# Refining a minibinder against a Sporichthya ferritin-like protein

A glutamine stood out on the helical face of the target, a polar side chain surrounded by alanines, leucines and valines. The target was a ferritin-like domain-containing protein from Sporichthya, and its partner was a 64-residue minibinder. All structures here were modeled, so every effect on binding is a prediction and none is a measurement.

Target sequence: MSADQTVLGEVLGAEHAAIYGYGAIAAALSGTSRSVALQGLNVHRERRDRLRRMILDGGGKPVEAQPAYELPRPLGGFSAVVDLAAGIERDVALAYGALVVAADGDDRGFAALALQDAAVREATWREEAPRFPGLEDPGLPPEAPTPGATATP

Starting binder: DLLDELIEYFEENGFFEQVDKVPYEATVILAEVLEEAGFSLKDIVKKLSKAYPKGKKQLEKLEK

Computed backbone of the complex, before any changes:
């Protein structure tokens, strides 16, 4: 097993955790903040798929996602959600940092773009924390509220 | 030099234009991640400050 396959597997593991975490983040948010979280989820899913192809093309076996991950703390408010999102992006950036060193050619280019995107996304989440405490997000009103979310007759 | 190559990737792909639009410290985050990847902090600060002079003061704080 090459050093590239080991680092690729570590990055894929980080993306699996990110996908799980962003699912929880999106479920805890509404409006514009949920849309931002869903965009992040889509980015991490696309990277997960790309990493799986890279591992398979190199003759490796892509690591599967765990059925669940432990969150560092409960998502009891917008501050906790932002901290989780920013931490996810930091962990992903660190994993891609290892990949930019280990890889070359197109794989290094992919890792560099992912690293810069993760750095920008972390910064964006941390800037938004003072603007969106709790449910003060001015995003789209719920058009089809889930049963039990705000269900008061 | 790998760090020079990475900074060229970032320039070519608009990173420094993106950080103008995000006032929280994206260049500082990038520098911290590159340090954890094994690059010299002094070299990171020198080369990122050259590529993004607007971030020089914030980047130099990392060397304290």
């Amino acid at each position: 097993m090459s050093a590239d396959q080991t680092v690729l597997g570590e990055v894929l593991g980080a993306e699996h955790a990110a996908i799980y975490g962003y699912g929880a983040i999106a479920a805890a948010l509404s409006g514009t903040s949920r849309s931002v979280a869903l965009q992040g989820l889509n980015v991490h899913r696309e990277r997960r798929d790309r990493l799986r192809r890279m591992i398979l093309d190199g003759g490796g076996k892509p690591v599967e996602a765990q059925p669940a991950y432990e969150l560092p703390r409960p998502l009891g408010g917008f501050s906790a959600v932002v901290d989780l999102a920013a931490g996810i992006e930091r962990d992903v950036a660190l994993a891609y940092g290892a990949l930019v060193v280990a890889a070359d050619g197109d794989d290094r280019g992919f890792a560099a773009l992912a690293l810069q995107d993760a750095a920008v996304r972390e910064a964006t989440w941390r800037e938004e924390a003072p603007r969106f405490p709790g449910l003060e997000d001015p995003g789209l009103p719920p058009e089809a509220p889930t049963p039990g979310a705000t269900a008061t007759p | 030099d790998l760090l020079d190559e990475l900074i060229e990737y970032f320039e070519e792909n608009g990173f420094f234009e993106q950080v103008d639009k995000v006032p929280y410290e994206a260049t500082v985050i990038l520098a911290e991640v590159l340090e954890e990847a094994g690059f010299s902090l002094k070299d990171i600060v020198k080369k990122l400050s050259k590529a993004y002079p607007k971030g020089k003061k914030q980047l130099e704080k990392l060397e304290k």

Each step mutated the running best, which at first was the starting design. All mutations were in the binder, and every residue numbered above 64 belongs to the target.

## Step 1: P23Y

P23Y placed a tyrosine in the binder's second helix, where Pro23 had only grazed the target's Glu127. The variant came out behind in the prediction and was dropped. Tyr23 lay against the target's Val120, while the binder's Glu25 came close to Glu127. Repulsion between these acids may have offset the new packing in this design, though the contacts did not establish a cause.

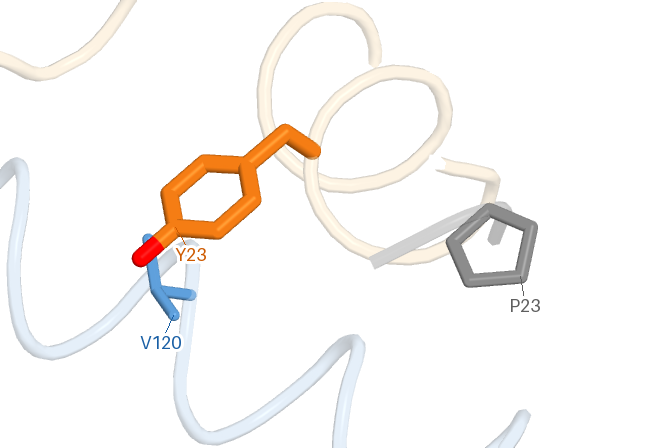
P23Y beside target Val120, with the old binder laid onto the new pose, the old side chain in gray, the new in orange and target residues in blue. Here and below, any dashes link polar atoms that lie close in one sampled model; the text goes by what most predictions agree on, which may be fewer bonds.

## Step 2: A37Q

Ala37, in the binder's second helix, rested on the target's Gly97, and A37Q gave it a longer, polar side chain. This design ranked lower than the running best. Gln37 kept Gly97, reached Ala98 and Val101, and hydrogen-bonded to the Ala98 backbone. The added contacts perhaps failed to repay the cost of drawing an amide out of water onto a largely nonpolar patch.

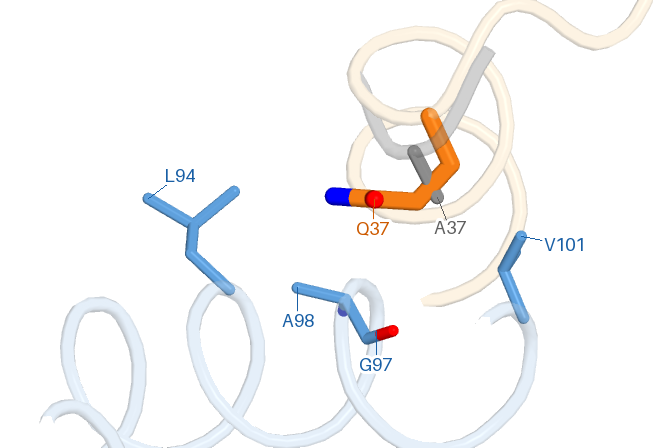
A37Q with target Leu94, Gly97, Ala98 and Val101.

## Step 3: N13I

In the first helix, the binder's Asn13 touched the target's Leu113 and made a backbone hydrogen bond to Gln116. N13I left the ranking about where it was and was not kept. Ile13 lost those interactions and leaned on Gln116 instead, apparently a roughly even trade.

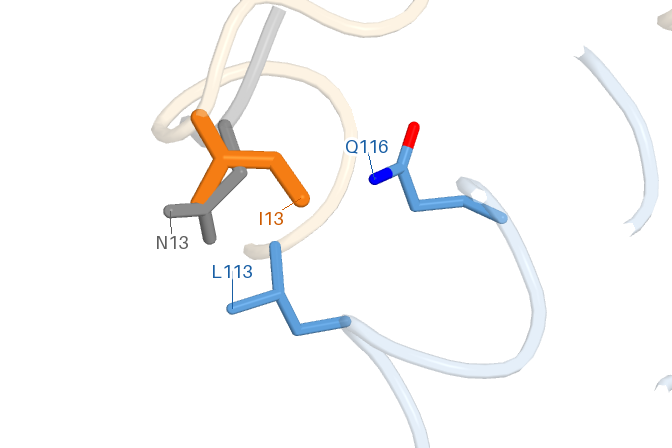
N13I with target Leu113 and Gln116.

## Step 4: F15Y and V33T

F15Y added a hydroxyl to the binder's loop residue Phe15, which lay on the target's Gln116 and Val120. V33T introduced another in the second helix, where Val33 met Ala93, Leu94 and Leu115. The pair scored far below the running best.

Both residues kept their partners. Threonine resembles valine in shape, so burying its hydroxyl among nonpolar side chains was a plausible cost, but the two mutations could not be judged separately.

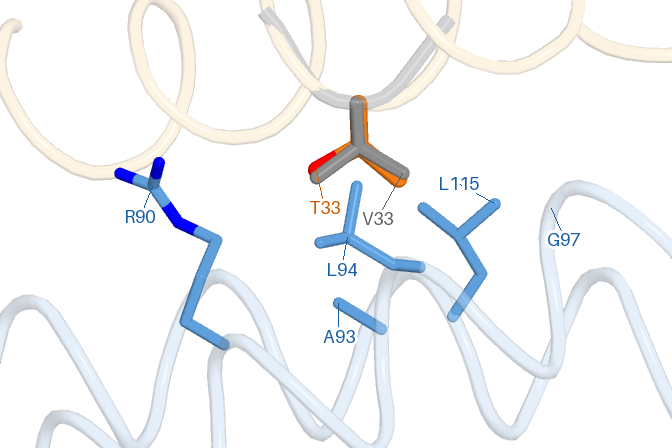
V33T with target Arg90, Ala93, Leu94, Gly97 and Leu115.

## Step 5: L6M

L6M replaced a first-helix leucine that sat against the target's Val100 and Arg108. The calculation disfavored it. Met6 held on to Val100 but exchanged Arg108 for Ala112, and the binder's Glu25 again approached Glu127. A compact, branched side chain may have suited this spot better than flexible methionine.

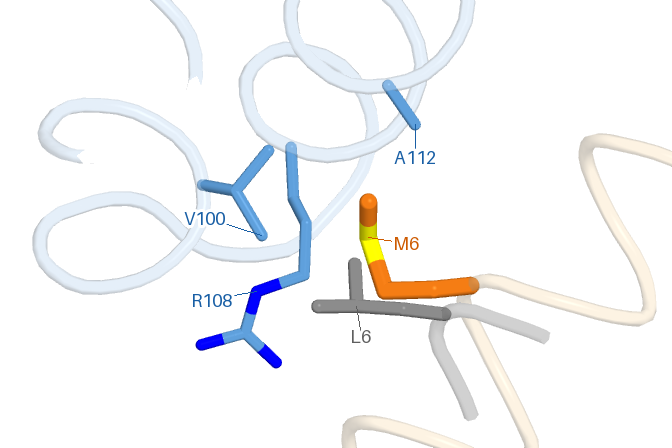
L6M with target Val100, Arg108 and Ala112.

## Step 6: A37V

A37V enlarged the binder's alanine over the target's Gly97. The variant scored about level with the running best, so alanine stayed. Val37 still touched only Gly97. Set beside the glutamine result, this suggested that modest nonpolar bulk was tolerated here but found nothing more to grip.

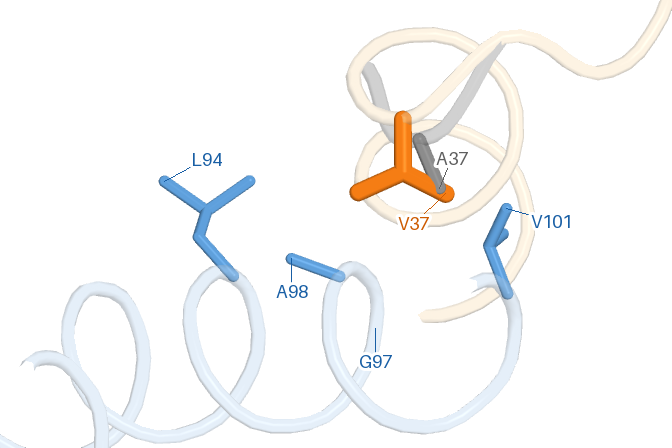
A37V with target Leu94, Gly97, Ala98 and Val101.

## Step 7: L2V and L6Y

L2V shortened the binder's Leu2, which touched the target's Arg108 from the first helix. L6Y put an aromatic ring where Leu6 met Val100 and Arg108. The result was expected to be a much weaker binder.

Both positions retained their partners, and Tyr6 even hydrogen-bonded to the Val100 backbone, so the contacts did not explain the drop. Crowding by the ring and thinner packing by valine were both possible.

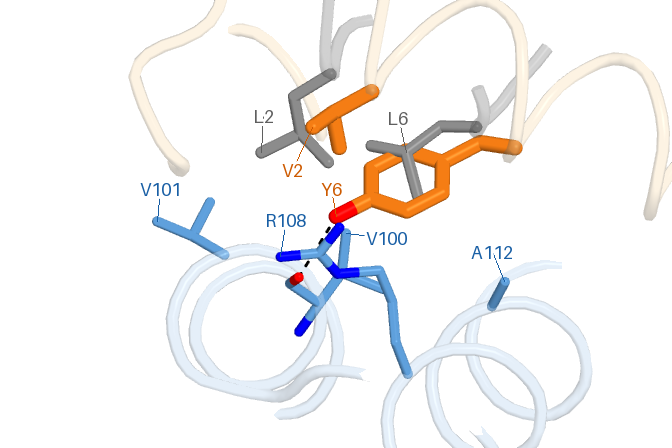
L6Y and L2V with target Val100, Val101, Arg108 and Ala112.

## Step 8: F15Y and Q18I

F15Y and Q18I both altered the binder's loop, where Phe15 contacted the target's Gln116 and Val120, and Gln18 also touched Val120. The combination ranked lower. These contacts survived, and the binder's Val22 joined in on Val120, leaving no obvious cause. Both designs containing Tyr15 had now lost ground, which cast suspicion on its hydroxyl, although F15Y was never tested alone.

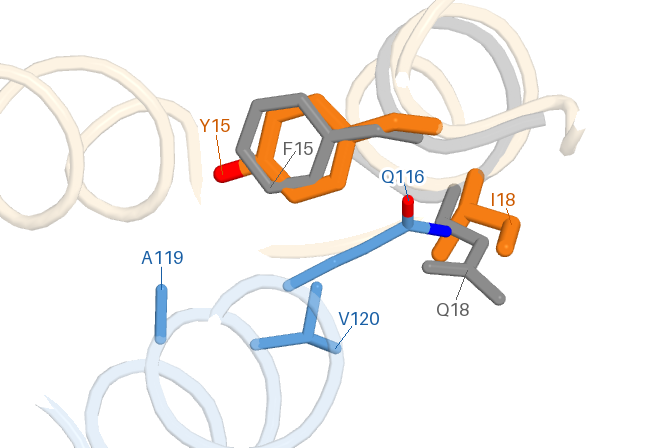
F15Y and Q18I with target Gln116, Ala119 and Val120.

## Step 9: V33W

V33W put the largest side chain where the binder's Val33 nestled among the target's Ala93, Leu94 and Leu115. It came out far behind in the prediction.

Trp33 kept Ala93 but left both leucines, spreading over Glu89, Arg90, Ala118, Ala119 and Glu122. The salt bridge from the binder's Glu32 to Arg90 also disappeared. The ring was probably too large for valine's niche, and touching more residues was no substitute for a close fit.

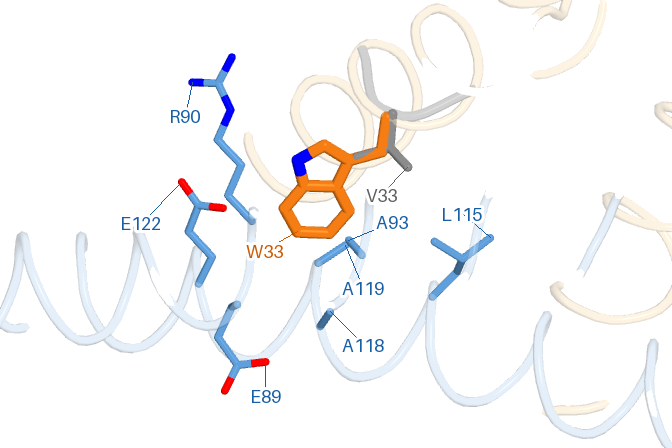
V33W with target Glu89, Arg90, Ala93, Leu115, Ala118, Ala119 and Glu122.

## Step 10: Y24S and E32D

In the second helix, Y24S removed a ring with no lasting target contact, and E32D shortened the acid that paired with the target's Arg90. The ranking hardly moved, and neither was kept. Ser24 stayed off the interface, while Asp32 only brushed Arg90. The salt bridge seemed to be worth little, as often happens when water competes for the charges.

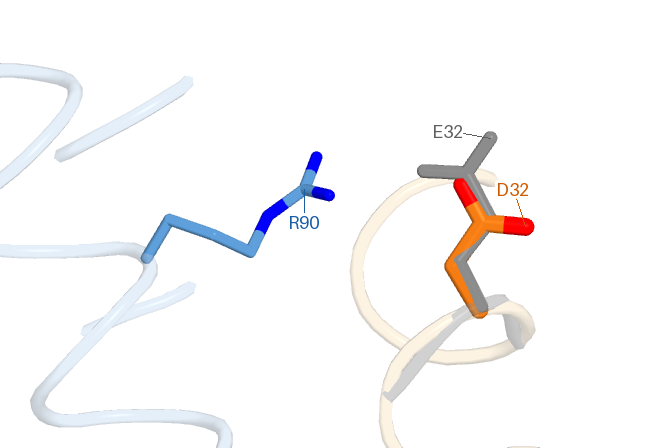
E32D with target Arg90.

## Step 11: L2T and N13D

L2T replaced the binder's leucine beside the target's Arg108, while N13D put a charge where Asn13 met Leu113 and Gln116. The calculation had no clear preference, so the running best stood.

Thr2 merely skimmed Val100 and Arg108, whereas Asp13 kept Leu113 and hydrogen-bonded to Gln116. Either both positions were tolerant or their effects canceled. The binder's Glu25 neared Glu127 here too, so that approach did not always accompany a loss.

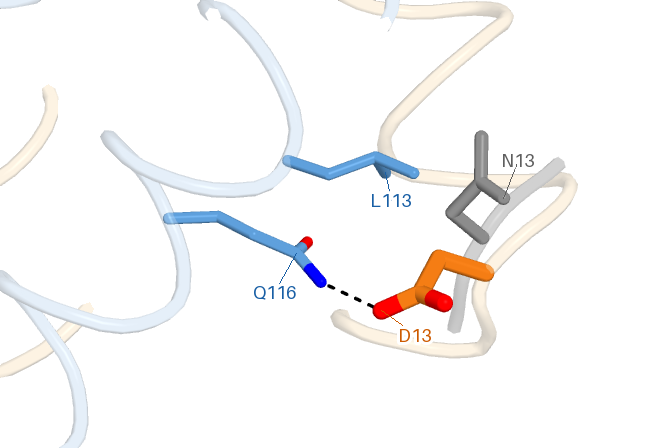
N13D with target Leu113 and Gln116.

## Step 12: F10N

The binder's Phe10 covered the target's Ala112 and Gln116 from the first helix. With F10N, the design was expected to be a weaker binder. Asn10 reached only Gln116, and a small amide probably could not replace the nonpolar surface that the ring had supplied.

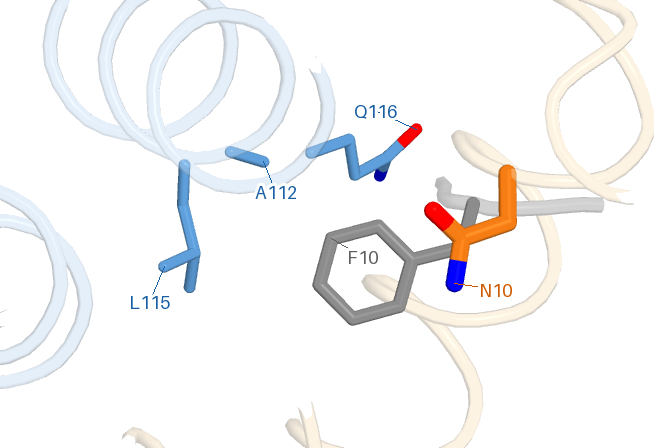
F10N with target Ala112, Leu115 and Gln116.

## Step 13: L30I

L30I moved the branch point of a second-helix leucine that rested on the target's Leu115. The design ranked about the same and was set aside. Ile30 touched Ala119 as well as Leu115, and the binder's Gln18 gained a hydrogen bond to Gln116, but these additions brought no clear benefit.

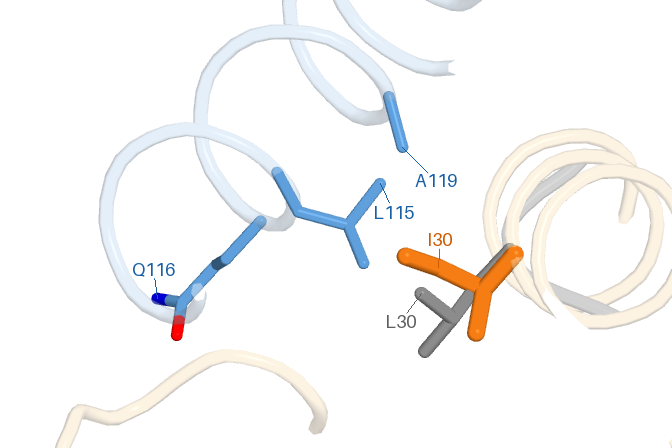
L30I with target Leu115, Gln116 and Ala119.

## Step 14: Y9L and L30I

Y9L replaced the first-helix tyrosine lying over the target's Gly109 and Ala112, and L30I again changed the leucine on Leu115. The pair came out ahead in the prediction and became the running best.

Leu9 sat on Ala112, and Ile30 spanned Leu115 and Ala119. Elsewhere in the binder, Phe10 reached Leu115, and Asn13 added packing and hydrogen bonding with Gln116. A smaller residue at position 9 may have let the helix settle more snugly. Since L30I alone had been neutral, Y9L appeared to make the difference, though it may have needed Ile30 to do so.

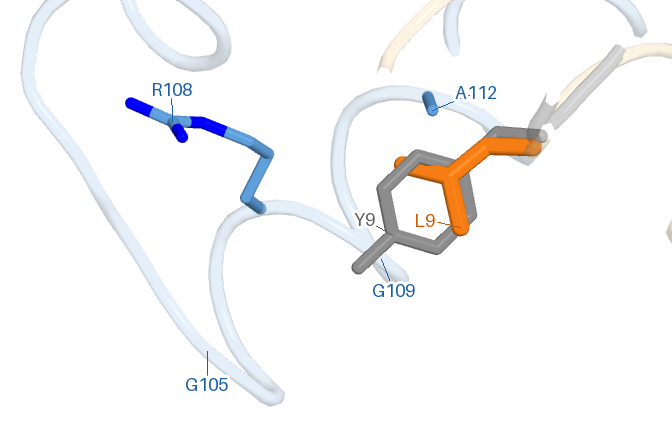
Y9L with target Gly105, Arg108, Gly109 and Ala112.

## Step 15: N13S and E36Y

N13S shortened the binder's asparagine on the target's Leu113 and Gln116, and E36Y replaced a second-helix glutamate lying against Leu94. This variant scored on a par with the new running best and was not adopted.

Ser13 hydrogen-bonded to Gln116 without asparagine's packing, and Tyr36 stayed on Leu94. The binder's Phe10 and Ile30 both left Leu115, with Ile30 picking up Gln116. Gains and losses may have balanced.

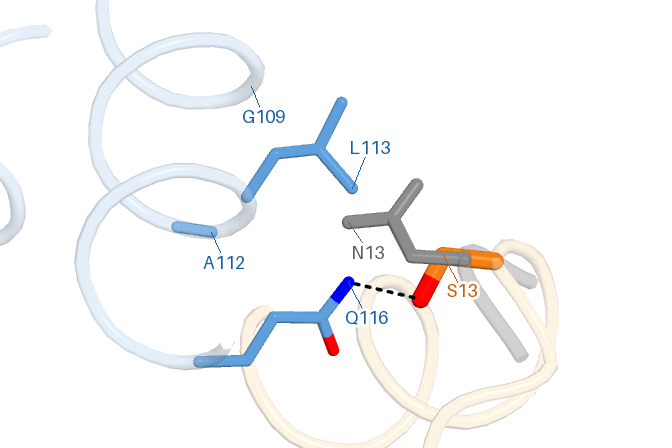
N13S with target Gly109, Ala112, Leu113 and Gln116.

## Step 16: L6I and F10L

L6I changed the binder's leucine on the target's Val100 and Arg108, while F10L removed the ring on Ala112, Leu115 and Gln116. The prediction was essentially unchanged, and neither was carried forward.

Ile6 retained only Val100, and Leu10 only Gln116. The binder's Leu9 gained Arg108, and its Ala37 lost Gly97. Compared with F10N, the result hinted that nonpolar character mattered more at position 10 than an aromatic ring.

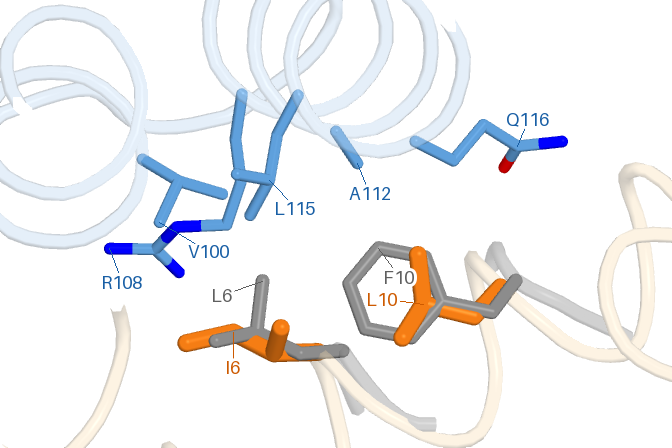
F10L and L6I with target Val100, Arg108, Ala112, Leu115 and Gln116.

## Step 17: F15L and I30H

F15L trimmed the loop residue on the target's Gln116 and Val120, and I30H put a polar ring where Ile30 met Leu115 and Ala119. The design scored below the running best.

Leu15 lost Val120, while His30 kept its partners and added Gln116. The binder's first helix also shed contacts, as Leu6 left Arg108, Leu9 left Ala112 and Phe10 left Leu115. Reduced loop packing, a partly buried histidine or both could have been responsible.

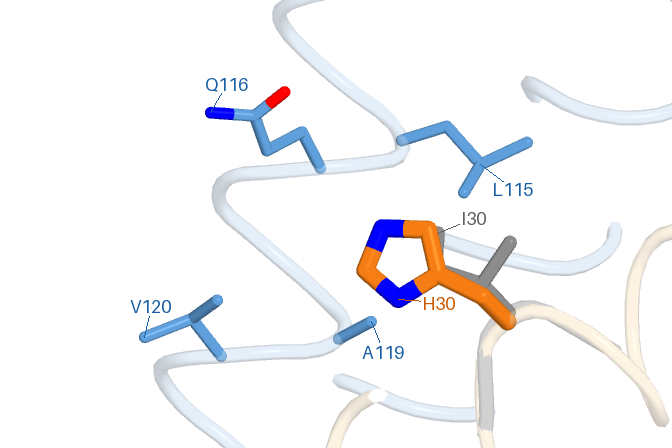
I30H with target Leu115, Gln116, Ala119 and Val120.

## Step 18: E32A

E32A removed the binder's acid from its salt bridge with the target's Arg90. The variant ranked alongside the running best, and glutamate stayed. Ala32 made no persistent target contact, so this single mutation supported the earlier inference that the bridge contributed little.

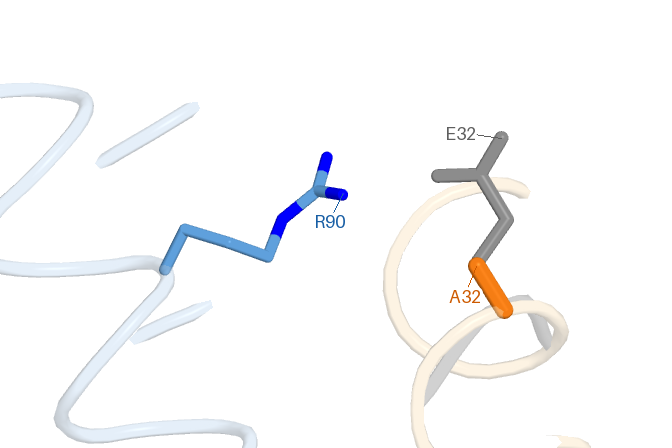
E32A with target Arg90.

## Step 19: P23Y

P23Y was now made in the binder carrying Leu9 and Ile30, where Pro23 rested against the target's Glu127. The calculation favored it, and it became the running best.

Tyr23 again lay on Val120, and the binder's Leu9 gained Arg108 and Gly109. Meanwhile its Gln18 left Val120, Phe10 left Leu115, Asn13 lost the backbone hydrogen bond to Gln116, and Asp20 approached the like-charged Glu128. The same mutation had been disfavored in step 1, so the intervening changes presumably allowed a pose in which tyrosine paid off.

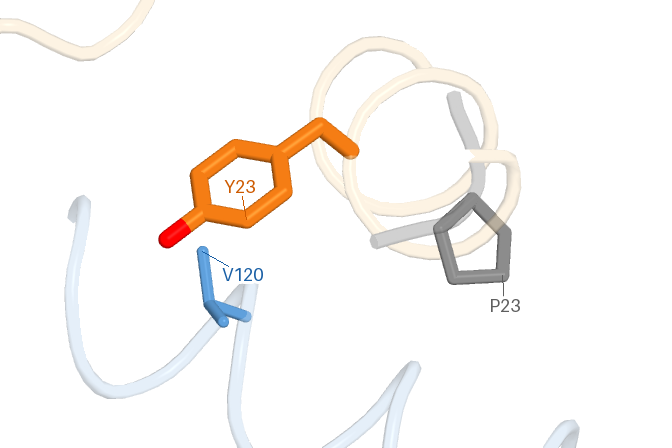
P23Y with target Val120, the old binder laid onto the new pose.

## The resulting design

The overall best design carried Y9L, P23Y and L30I. It ranked far higher than the start, and its interface was predicted with confidence.

Final binder: DLLDELIELFEENGFFEQVDKVYYEATVIIAEVLEEAGFSLKDIVKKLSKAYPKGKKQLEKLEK

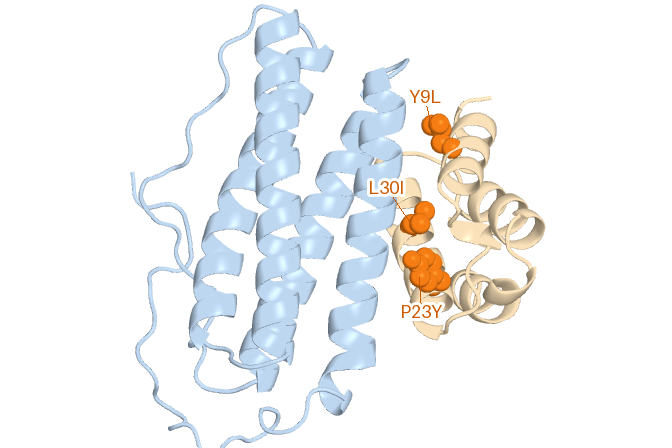
The whole final complex, with the target in pale blue, the binder in pale orange and side chains that differ from the start as orange spheres.

## What this target wants from a binder

The predictions favored nonpolar side chains sized to fit the target's helical face. In the binder's first helix, that meant leucine or isoleucine at position 6 against the target's Val100, leucine at 9 over Gly109 and Ala112, and phenylalanine or leucine at 10 beside Gln116. The loop's Phe15 covered Gln116 and Val120. In the second helix, Val33 fitted among Ala93, Leu94 and Leu115, and Ile30 lay on Ala119. Tyr23 on Val120 was favored only once Leu9 and Ile30 were present.

The calculation was more forgiving at binder position 13, and largely indifferent to the salt bridge between Glu32 and the target's Arg90. It disfavored methionine at 6, asparagine at 10, glutamine at 37 and especially tryptophan at 33. Tyrosine at 6, tyrosine or leucine at 15, histidine at 30 and threonine at 33 also looked worth avoiding, although each was tested only in a pair. Overall, the predictions favored a close nonpolar fit over extra contacts or hydrogen bonds for their own sake.